# Mutating a nanobody against the hydrolase Bsph_4138

The starting design was a nanobody set against a loop-rich surface of Bsph_4138, a UPF0173 metal-dependent hydrolase from Lysinibacillus sphaericus. All structures and binding effects were predicted by computation, and none was measured experimentally.

Target sequence: MEISYHGHSIVKIQTNGKTILIDPFINGNGQTDLKVAEEAPDIILLTHGHNDHVGDTIELAKKKDALVIAPNELANWISWQGVKTHPMHIGGAKEFDFGKVKFTQAFHGSSYVTDTKEIIYMGMPAGILLFVEGLTIYHAGDTALFSDMKLIGERHPIDIAFLPIGDNFTMGPEDAACAVSFLQPKIVVPIHYNTFPPIEQDPQIFADLVQNSEVQILKAGEKVNCF

Starting nanobody: EVKLVESGGGLVQPGGSLRLSCAASGFFISGFITGWYRQTPGKQRDLVADISTRGTINYGDSVKGRFTISRDNTKNTVYLQMNSLKPEDTAVYYCAAELIFYVGVRYWGQGTQVTVSS

A model of the two together, with the target as the first chain:
Amino acid sequence: MEISYHGHSIVKIQTNGKTILIDPFINGNGQTDLKVAEEAPDIILLTHGHNDHVGDTIELAKKKDALVIAPNELANWISWQGVKTHPMHIGGAKEFDFGKVKFTQAFHGSSYVTDTKEIIYMGMPAGILLFVEGLTIYHAGDTALFSDMKLIGERHPIDIAFLPIGDNFTMGPEDAACAVSFLQPKIVVPIHYNTFPPIEQDPQIFADLVQNSEVQILKAGEKVNCF
Amino acid sequence: EVKLVESGGGLVQPGGSLRLSCAASGFFISGFITGWYRQTPGKQRDLVADISTRGTINYGDSVKGRFTISRDNTKNTVYLQMNSLKPEDTAVYYCAAELIFYVGVRYWGQGTQVTVSS
């Protein structure tokens, strides 16, 4: 199993011959090493409906008839584009052939802005717990700090957490370090920073604040060191 | 530092052509709605043309069929080809970039003067 970061909020998991992409915002993402033409995921997981997370999901999914797992309203909207989806809601879990997926709370917004500047409601934003090959992976998506992160950490021993640190639209470094203390992951990877000017951030500020977890500041294309 | 730098303005006769360029630095224009606005003294900035992150193009009614917007993501540059220029096209032309998913985060260039002599 291989877990890699590809800029902004893109996480790739390669497990048992399957490729999982989380939040594949590739076109328009100056941080990513990925190219849409070269990717062919089997599964796509979406945290929420913002354009910088949905990204290239529809095009990517059509390559190999990938399953898109997303919050209910976002999943429905994607299904109307001719893509196979599995809708879920916050707090729900489901076992799949590749592993188990559970959606968690996230405190953010969820909408998609069309090319004609229409805002489409996409339901509630979510964090994702992915249980695969004996590892628990938490992708927080976009979120504020919230106290139920303690409950998430208590109920699910987290091996790897991906947490936003960009501030302005999500947690900044201080709140994200507090989130680490609630979640207690073995490894934490800062995400969702330096992609756009409003979220410029020095990830070392976050790393210096974290206690009792290993911080891995990854460049696009780098793998999580968990084995 | 975020910057948008316009070039290509100047004086031109009616019926003439100009090509404006807007070079971006400090960010990637592919993640933004990018385009051109124009302003005459005492008036608000009006949309001339923009191009979305996915390539959808919008033109102001007064420039349709005469102006063409394009974007080169590898050069981080947006262009405005202005043909069949009229005196009423005289304005300061501003390049703009707007984050599509966080409305209201918008960056402007300093502007370039276009003057169409009568």
């Amino acid at each position: 199993m291989e877990i890699s970061y590809h800029g902004h909020s893109i996480v790739k998991i390669q497990t048992n011959g399957k490729t999982i992409l989380i939040d594949p915002f590739i076109n328009g993402n100056g941080q990513t090493d990925l190219k849409v033409a070269e990717e062919a995921p089997d599964i796509i997981l979406l945290t929420h409906g913002h354009n910088d997370h949905v990204g290239d999901t529809i095009e990517l999914a059509k390559k190999k008839d990938a399953l898109v797992i997303a919050p209910n309203e976002l999943a429905n909207w994607i299904s109307w584009q001719g893509v196979k989806t599995h809708p879920m809601h916050i707090g729900g879990a489901k076992e799949f052939d590749f592993g188990k997926v559970k959606f968690t709370q996230a405190f953010h917004g969820s909408s998609y802005v069309t090319d004609t500047k229409e805002i489409i409601y996409m339901g509630m934003p979510a964090g994702i717990l992915l249980f695969v090959e004996g590892l628990t992976i938490y992708h927080a998506g976009d979120t504020a700090l919230f106290s139920d992160m303690k409950l998430i950490g208590e109920r699910h021993p987290i091996d790897i957490a991906f947490l936003p640190i960009g501030d302005n639209f999500t947690m900044g470094p201080e709140d994200a370090a507090c989130a680490v203390s609630f979640l207690q992951p073995k490894i934490v990877v800062p995400i969702h920073y330096n992609t756009f000017p409003p979220i410029e951030q020095d990830p070392q500020i976050f790393a210096d604040l974290v206690q009792n977890s290993e911080v891995q500041i990854l460049k696009a294309g780098e793998k999580v060191n968990c084995f | 530092e975020v910057k948008l730098v316009e070039s290509g303005g100047g004086l031109v006769q009616p019926g003439g052509s100009l090509r404006l360029s807007c070079a971006a630095s400090g960010f990637f224009i592919s993640g933004f709605i990018t385009g051109w606005y124009r302003q005459t003294p005492g008036k608000q900035r009006d949309l001339v043309a923009d191009i979305s992150t996915r390539g959808t193009i919008n033109y102001g009614d007064s420039v349709k069929g005469r102006f063409t917007i394009s974007r080169d993501n590898t050069k981080n540059t947006v262009y405005l080809q202005m043909n069949s220029l009229k005196p009423e096209d005289t304005a300061v032309y501003y390049c703009a970039a707007e984050l599509i998913f966080y409305v209201g985060v918008r960056y402007w260039g300093q502007g370039t003067q276009v003057t169409v002599s009568s």

Numbering runs sequentially along each chain, without an antibody scheme. Binder Val2, Phe27 and Tyr107 gathered around target Pro197, binder Phe32 and Leu99 lay against target Phe196, and binder Val105 met target Pro198. In the binder's second binding loop, CDR2, Ser52 and Thr56 hydrogen-bonded to target Asp115, while Glu98 in CDR3 formed a salt bridge with target Lys117. All mutations were made in the binder.

## Ser52 to Tyr and Tyr102 to Asn

Mutating Ser52 to Tyr in CDR2 and Tyr102 to Asn in CDR3 left predicted binding about the same. Tyr52 gave up the hydrogen bond to target Asp115 but rested against that residue and Lys117. The shorter Asn102 lost target Phe169, and the nanobody shifted. Gains and losses may have cancelled, and the starting design was retained.

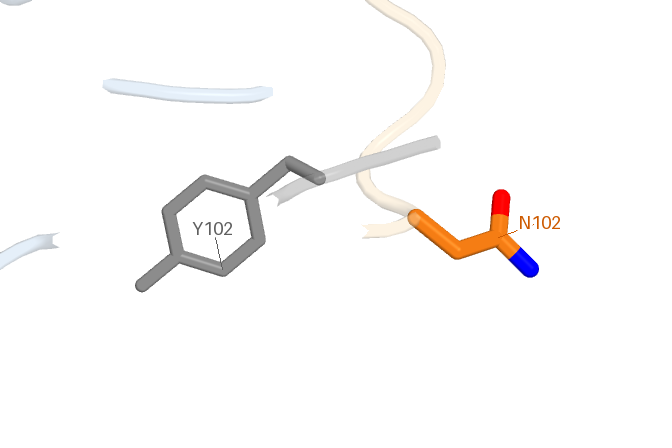
Tyr102 (gray) to Asn (orange), with the old binder overlaid on the new pose and no target residue (otherwise blue) near enough to draw. Dashes in these pictures mark polar contacts in a single prediction; the text follows the consensus of the predictions, so the two can differ.

## Phe101 to Pro

With Phe101 mutated to Pro in CDR3, the design scored above the start. Phenylalanine had touched target Asn51, Asp52 and Phe196, whereas proline sat against target His50. A compact ring may suit this polar patch better, or proline's restricted backbone may steady the loop. The mutation was carried forward.

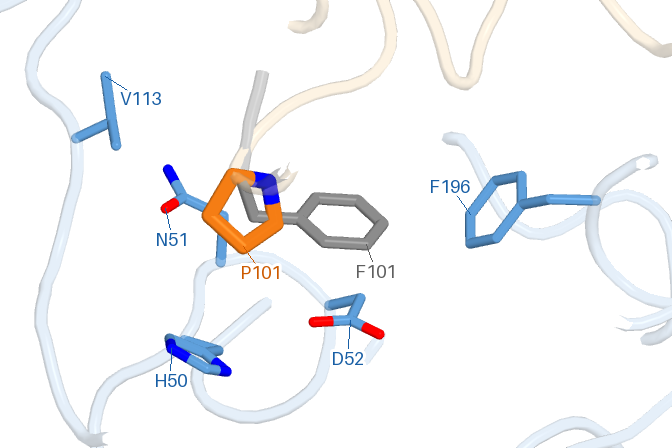
Phe101 to Pro, with target His50, Asn51, Asp52, Val113 and Phe196.

## Ser30 to Gly and Ser52 to Thr

Together, Ser30 to Gly in CDR1 and Ser52 to Thr were predicted to stabilize the complex further. Position 30 still only grazed target Gly28, and position 52 exchanged its hydrogen bond to target Asp115 for packing. Binder Phe28 gained target Gly28 and Asn29, while binder Phe32 reached target Pro197. Glycine's flexibility may have let CDR1 settle, although neither mutation was tested alone. Both were kept.

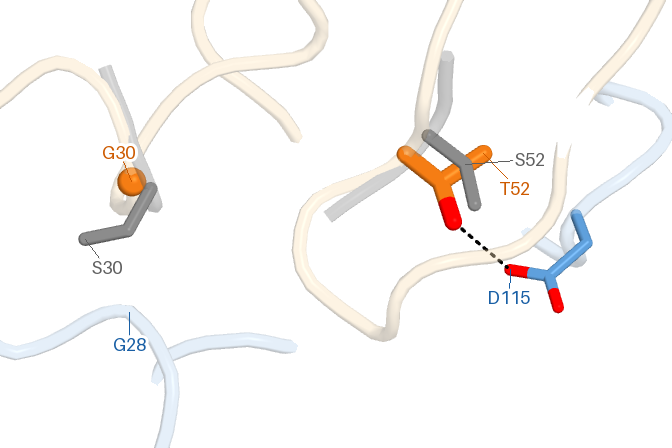
Ser52 to Thr and Ser30 to Gly, with target Gly28 and Asp115.

## Thr56 to Lys, Ile100 to Leu and Val105 to Thr

A design combining Thr56 to Lys, Ile100 to Leu and Val105 to Thr scored below the best design so far. Lys56 replaced a hydrogen bond to target Asp115 with a salt bridge. In CDR3, Leu100 preserved contact with target Asn51 and Val113, but Thr105 lost target Pro198. A hydroxyl may suit that nonpolar ring less well than valine's methyl. The set was dropped.

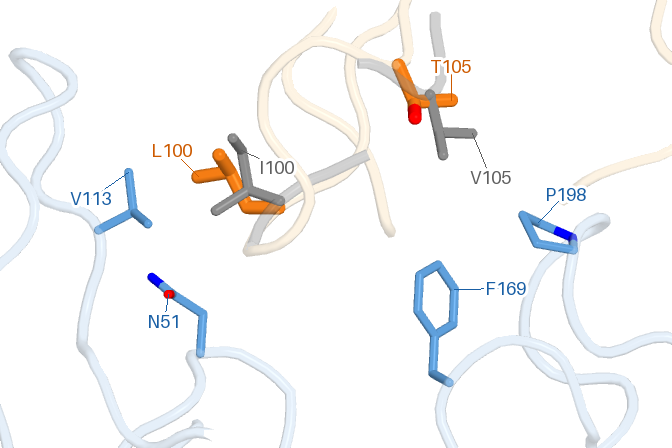
Ile100 to Leu and Val105 to Thr, with target Asn51, Val113, Phe169 and Pro198.

## Thr53 to Ile, Thr56 to Lys and Ile100 to Leu

When Thr53 to Ile accompanied Thr56 to Lys and Ile100 to Leu, the result scored about level with the best design so far. Ile53 gave a previously unengaged CDR2 position a contact with target Asn27, Lys56 again paired with target Asp115, and Leu100 held its neighbors. However, binder Phe32 lost target Pro197 and binder Thr52 lost target Asp115, perhaps offsetting the gains. Nothing was carried forward.

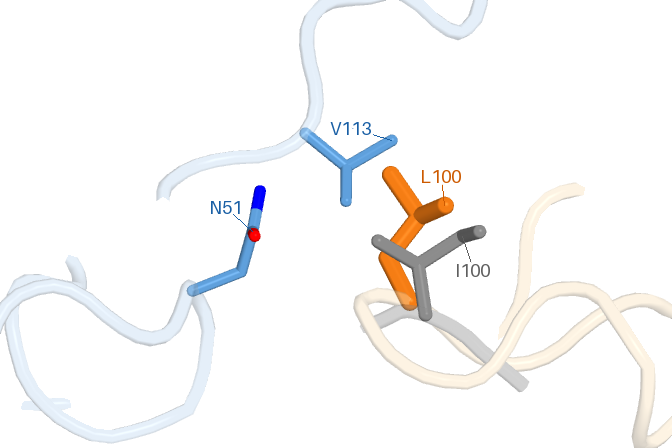
Ile100 to Leu, with target Asn51 and Val113.

## Thr56 to Lys

Alone, Thr56 to Lys made no appreciable difference to predicted binding and was not adopted. Lysine still lay against target Asp115, with a salt bridge replacing the hydrogen bond. The cost of stripping water from the charges and ordering a long side chain may have balanced the attraction.

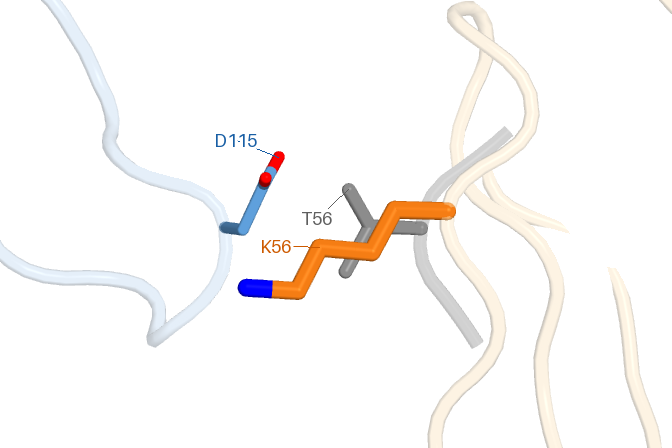
Thr56 to Lys, with target Asp115.

## Phe32 to Tyr, Ile33 to Leu and Ile57 to Thr

With Phe32 to Tyr, Ile33 to Leu and Ile57 to Thr, the nanobody was predicted to bind more weakly than the best design so far. In CDR1, Tyr32 held target Phe196 but lost Pro197, and Leu33 newly brushed target Lys117. Position 57 in CDR2 made no lasting contact in either form. The lost ring packing was one possible cause, and all three mutations were discarded.

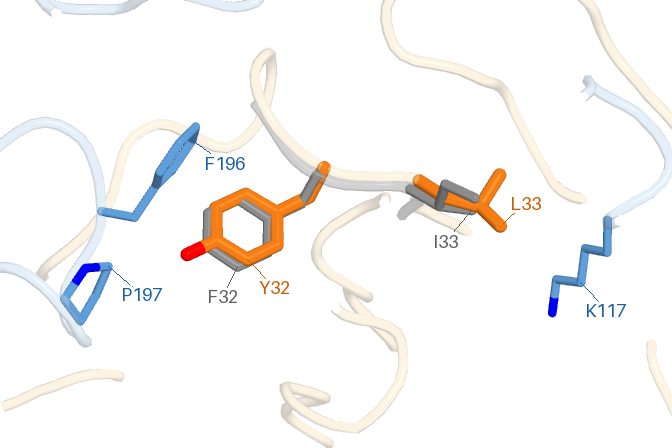
Phe32 to Tyr and Ile33 to Leu, with target Lys117, Phe196 and Pro197.

## Phe27 to Trp, Phe28 to Gln and Arg54 to His

The combination of Phe27 to Trp, Phe28 to Gln and Arg54 to His scored far below the best design so far and was set aside. In CDR1, the larger Trp27 spread from target Pro197 onto Asn194, Thr195, Phe196 and Glu200. Gln28, though, merely skimmed target Gly30, where phenylalanine had covered Gly28 through Gly30.

In CDR2, Arg54 had made a salt bridge with target Asp56 and a hydrogen bond to the backbone of target Gly55. Histidine, shorter and usually neutral, offered only a hydrogen bond to Asp56. Tryptophan's wider footprint apparently could not repay these losses, or was itself disruptive.

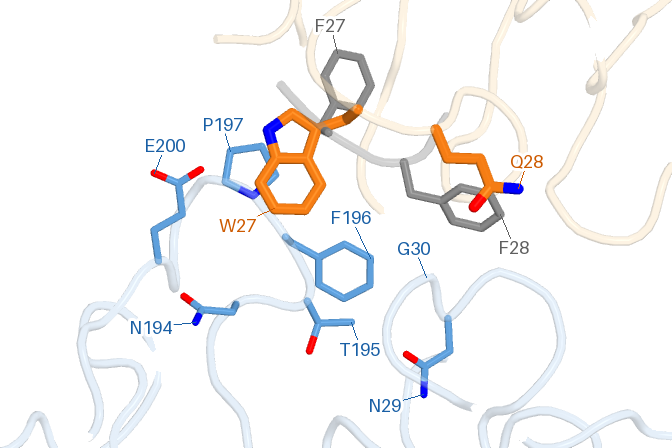
Phe27 to Trp and Phe28 to Gln, with target Asn29, Gly30, Asn194 through Pro197, and Glu200.

## Phe32 to Tyr and Tyr107 to Lys

By the model, pairing Phe32 to Tyr with Tyr107 to Lys made the nanobody far less likely to bind, so neither was kept. Both original rings had rested on target Pro197. The mutant could not be placed reliably, leaving its contacts unknown, but a hydroxyl and a charge would plausibly suit this nonpolar patch poorly.

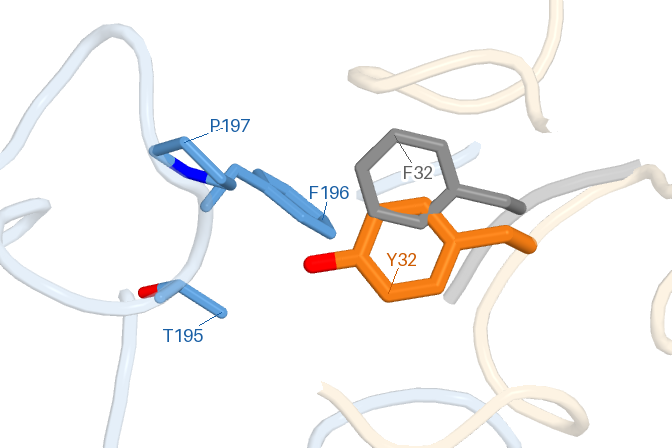
Phe32 to Tyr, with target Thr195, Phe196 and Pro197.

## Ile100 to Leu

Ile100 to Leu by itself scored on a par with the best design so far, and isoleucine stayed. Leucine maintained contact with target Val113 but not Asn51, suggesting that either aliphatic shape served. Since Thr56 to Lys had also been neutral, suspicion for their earlier setback fell on Val105 to Thr, though a combined effect remained possible.

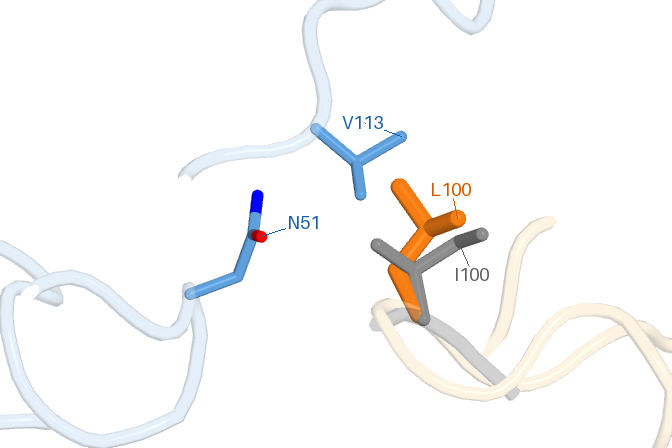
Ile100 to Leu beside target Asn51 and Val113.

## Asn58 to Arg

Predicted binding was essentially unchanged by Asn58 to Arg in CDR2. Asparagine had hardly reached target Asp115, whereas arginine hydrogen-bonded to its backbone and lay along it and Thr116. Meanwhile binder Phe32 lost target Pro197, and binder Glu1 approached the similarly charged target Glu200, possibly cancelling the benefit. The mutation was not retained.

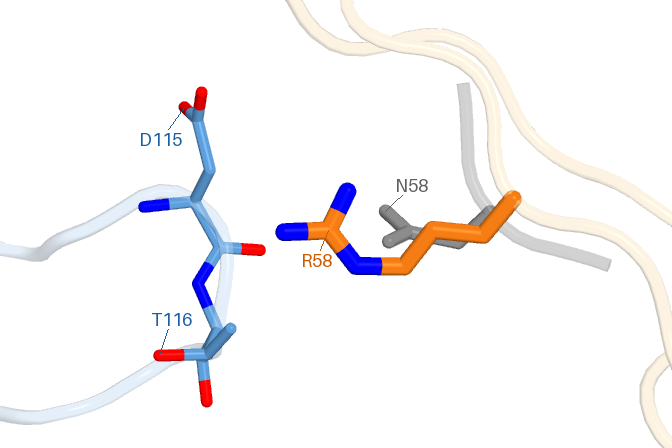
Asn58 to Arg, with target Asp115 and Thr116.

## Ile33 to Leu, Thr53 to Ile and Thr56 to Lys

A design carrying Ile33 to Leu, Thr53 to Ile and Thr56 to Lys scored slightly above the best design so far and replaced it. Leu33 gained a glancing contact with target Lys117, as did Ile53 with target Asn27 and Gly28. Lys56 leaned on target Asp115 without threonine's hydrogen bond, and binder Phe32 lost target Pro197. These contacts did not explain the small gain.

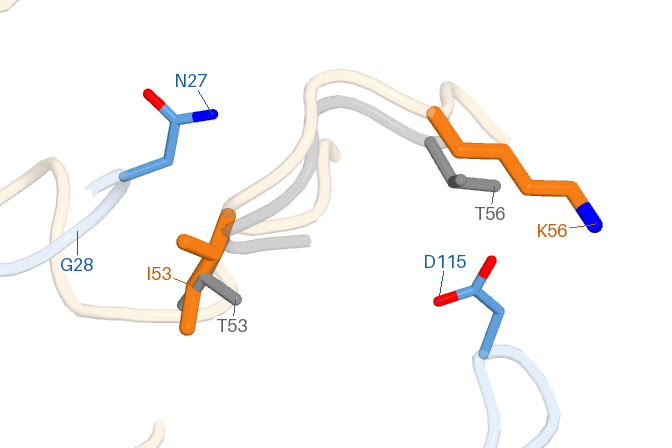
Thr56 to Lys and Thr53 to Ile, with target Asn27, Gly28 and Asp115.

## Gly30 to Leu, Arg54 to Val and Tyr107 to His

Gly30 to Leu, Arg54 to Val and Tyr107 to His were jointly predicted to destabilize the complex greatly and were rejected. No dependable arrangement emerged. Valine could not reproduce arginine's salt bridges to target Asp56 and Glu59, histidine offered target Pro197 a smaller, more polar ring, and leucine added bulk where glycine had grazed target Gly28. Any of these could have contributed.

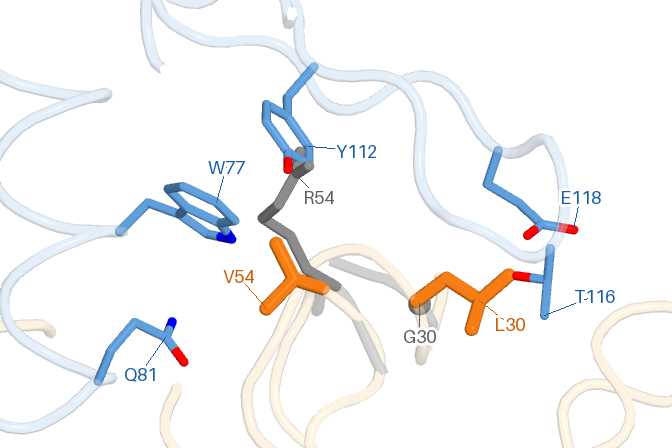
Arg54 to Val and Gly30 to Leu, with the old binder overlaid on the new pose and target Trp77, Gln81, Tyr112, Thr116 and Glu118 drawn.

## Phe32 to Tyr

With only Phe32 mutated to Tyr, the design was predicted to bind more weakly, so phenylalanine remained. The ring still met target Phe196, but binder Tyr107 lost target Pro197 and binder Arg54 lost its salt bridge to target Asp56. Accommodating the hydroxyl may have disturbed the wider interface.

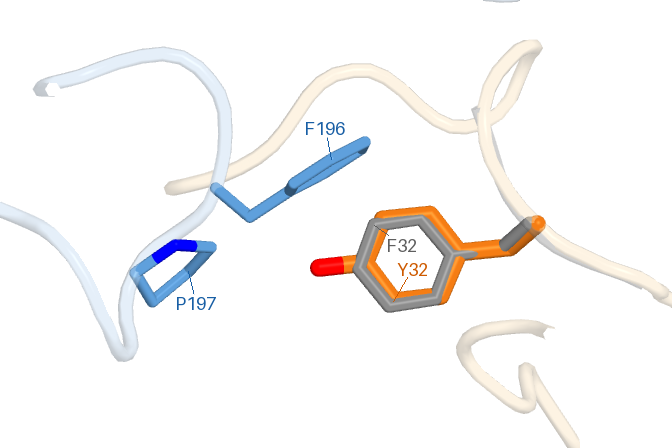
Phe32 to Tyr, with target Phe196 and Pro197.

## The resulting design and the target's preferences

The best design overall carried Ser30 to Gly, Ile33 to Leu, Ser52 to Thr, Thr53 to Ile, Thr56 to Lys and Phe101 to Pro. It scored far above the start, and its interface was predicted with moderate confidence.

Final nanobody: EVKLVESGGGLVQPGGSLRLSCAASGFFIGGFLTGWYRQTPGKQRDLVADITIRGKINYGDSVKGRFTISRDNTKNTVYLQMNSLKPEDTAVYYCAAELIPYVGVRYWGQGTQVTVSS

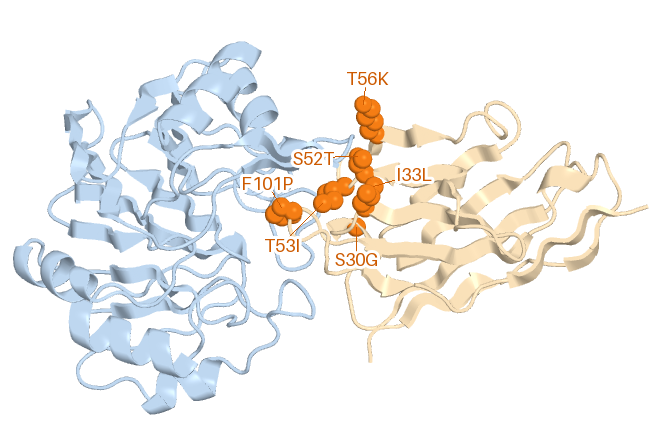
The final complex, with the target pale blue, the binder pale orange and mutated side chains as orange spheres.

The predictions favored largely nonpolar cover for target Phe196 through Pro198, supplied by binder Val2, Phe27, Phe32, Leu99, Val105 and Tyr107. They preferred proline to phenylalanine at binder position 101, beside target His50, and accepted isoleucine or leucine at position 100. An aromatic binder residue 28 over target Gly28 through Gly30, and a positive residue 54 facing target Asp56 and Glu59, also appeared valuable, though only from combined mutations. A new salt bridge or hydrogen bond to target Asp115 brought no clear predicted gain alone.

The clearest thing to avoid was tyrosine at binder position 32. Designs that included threonine at 105, or lysine or histidine at 107, were also disfavored, although those mutations were never isolated.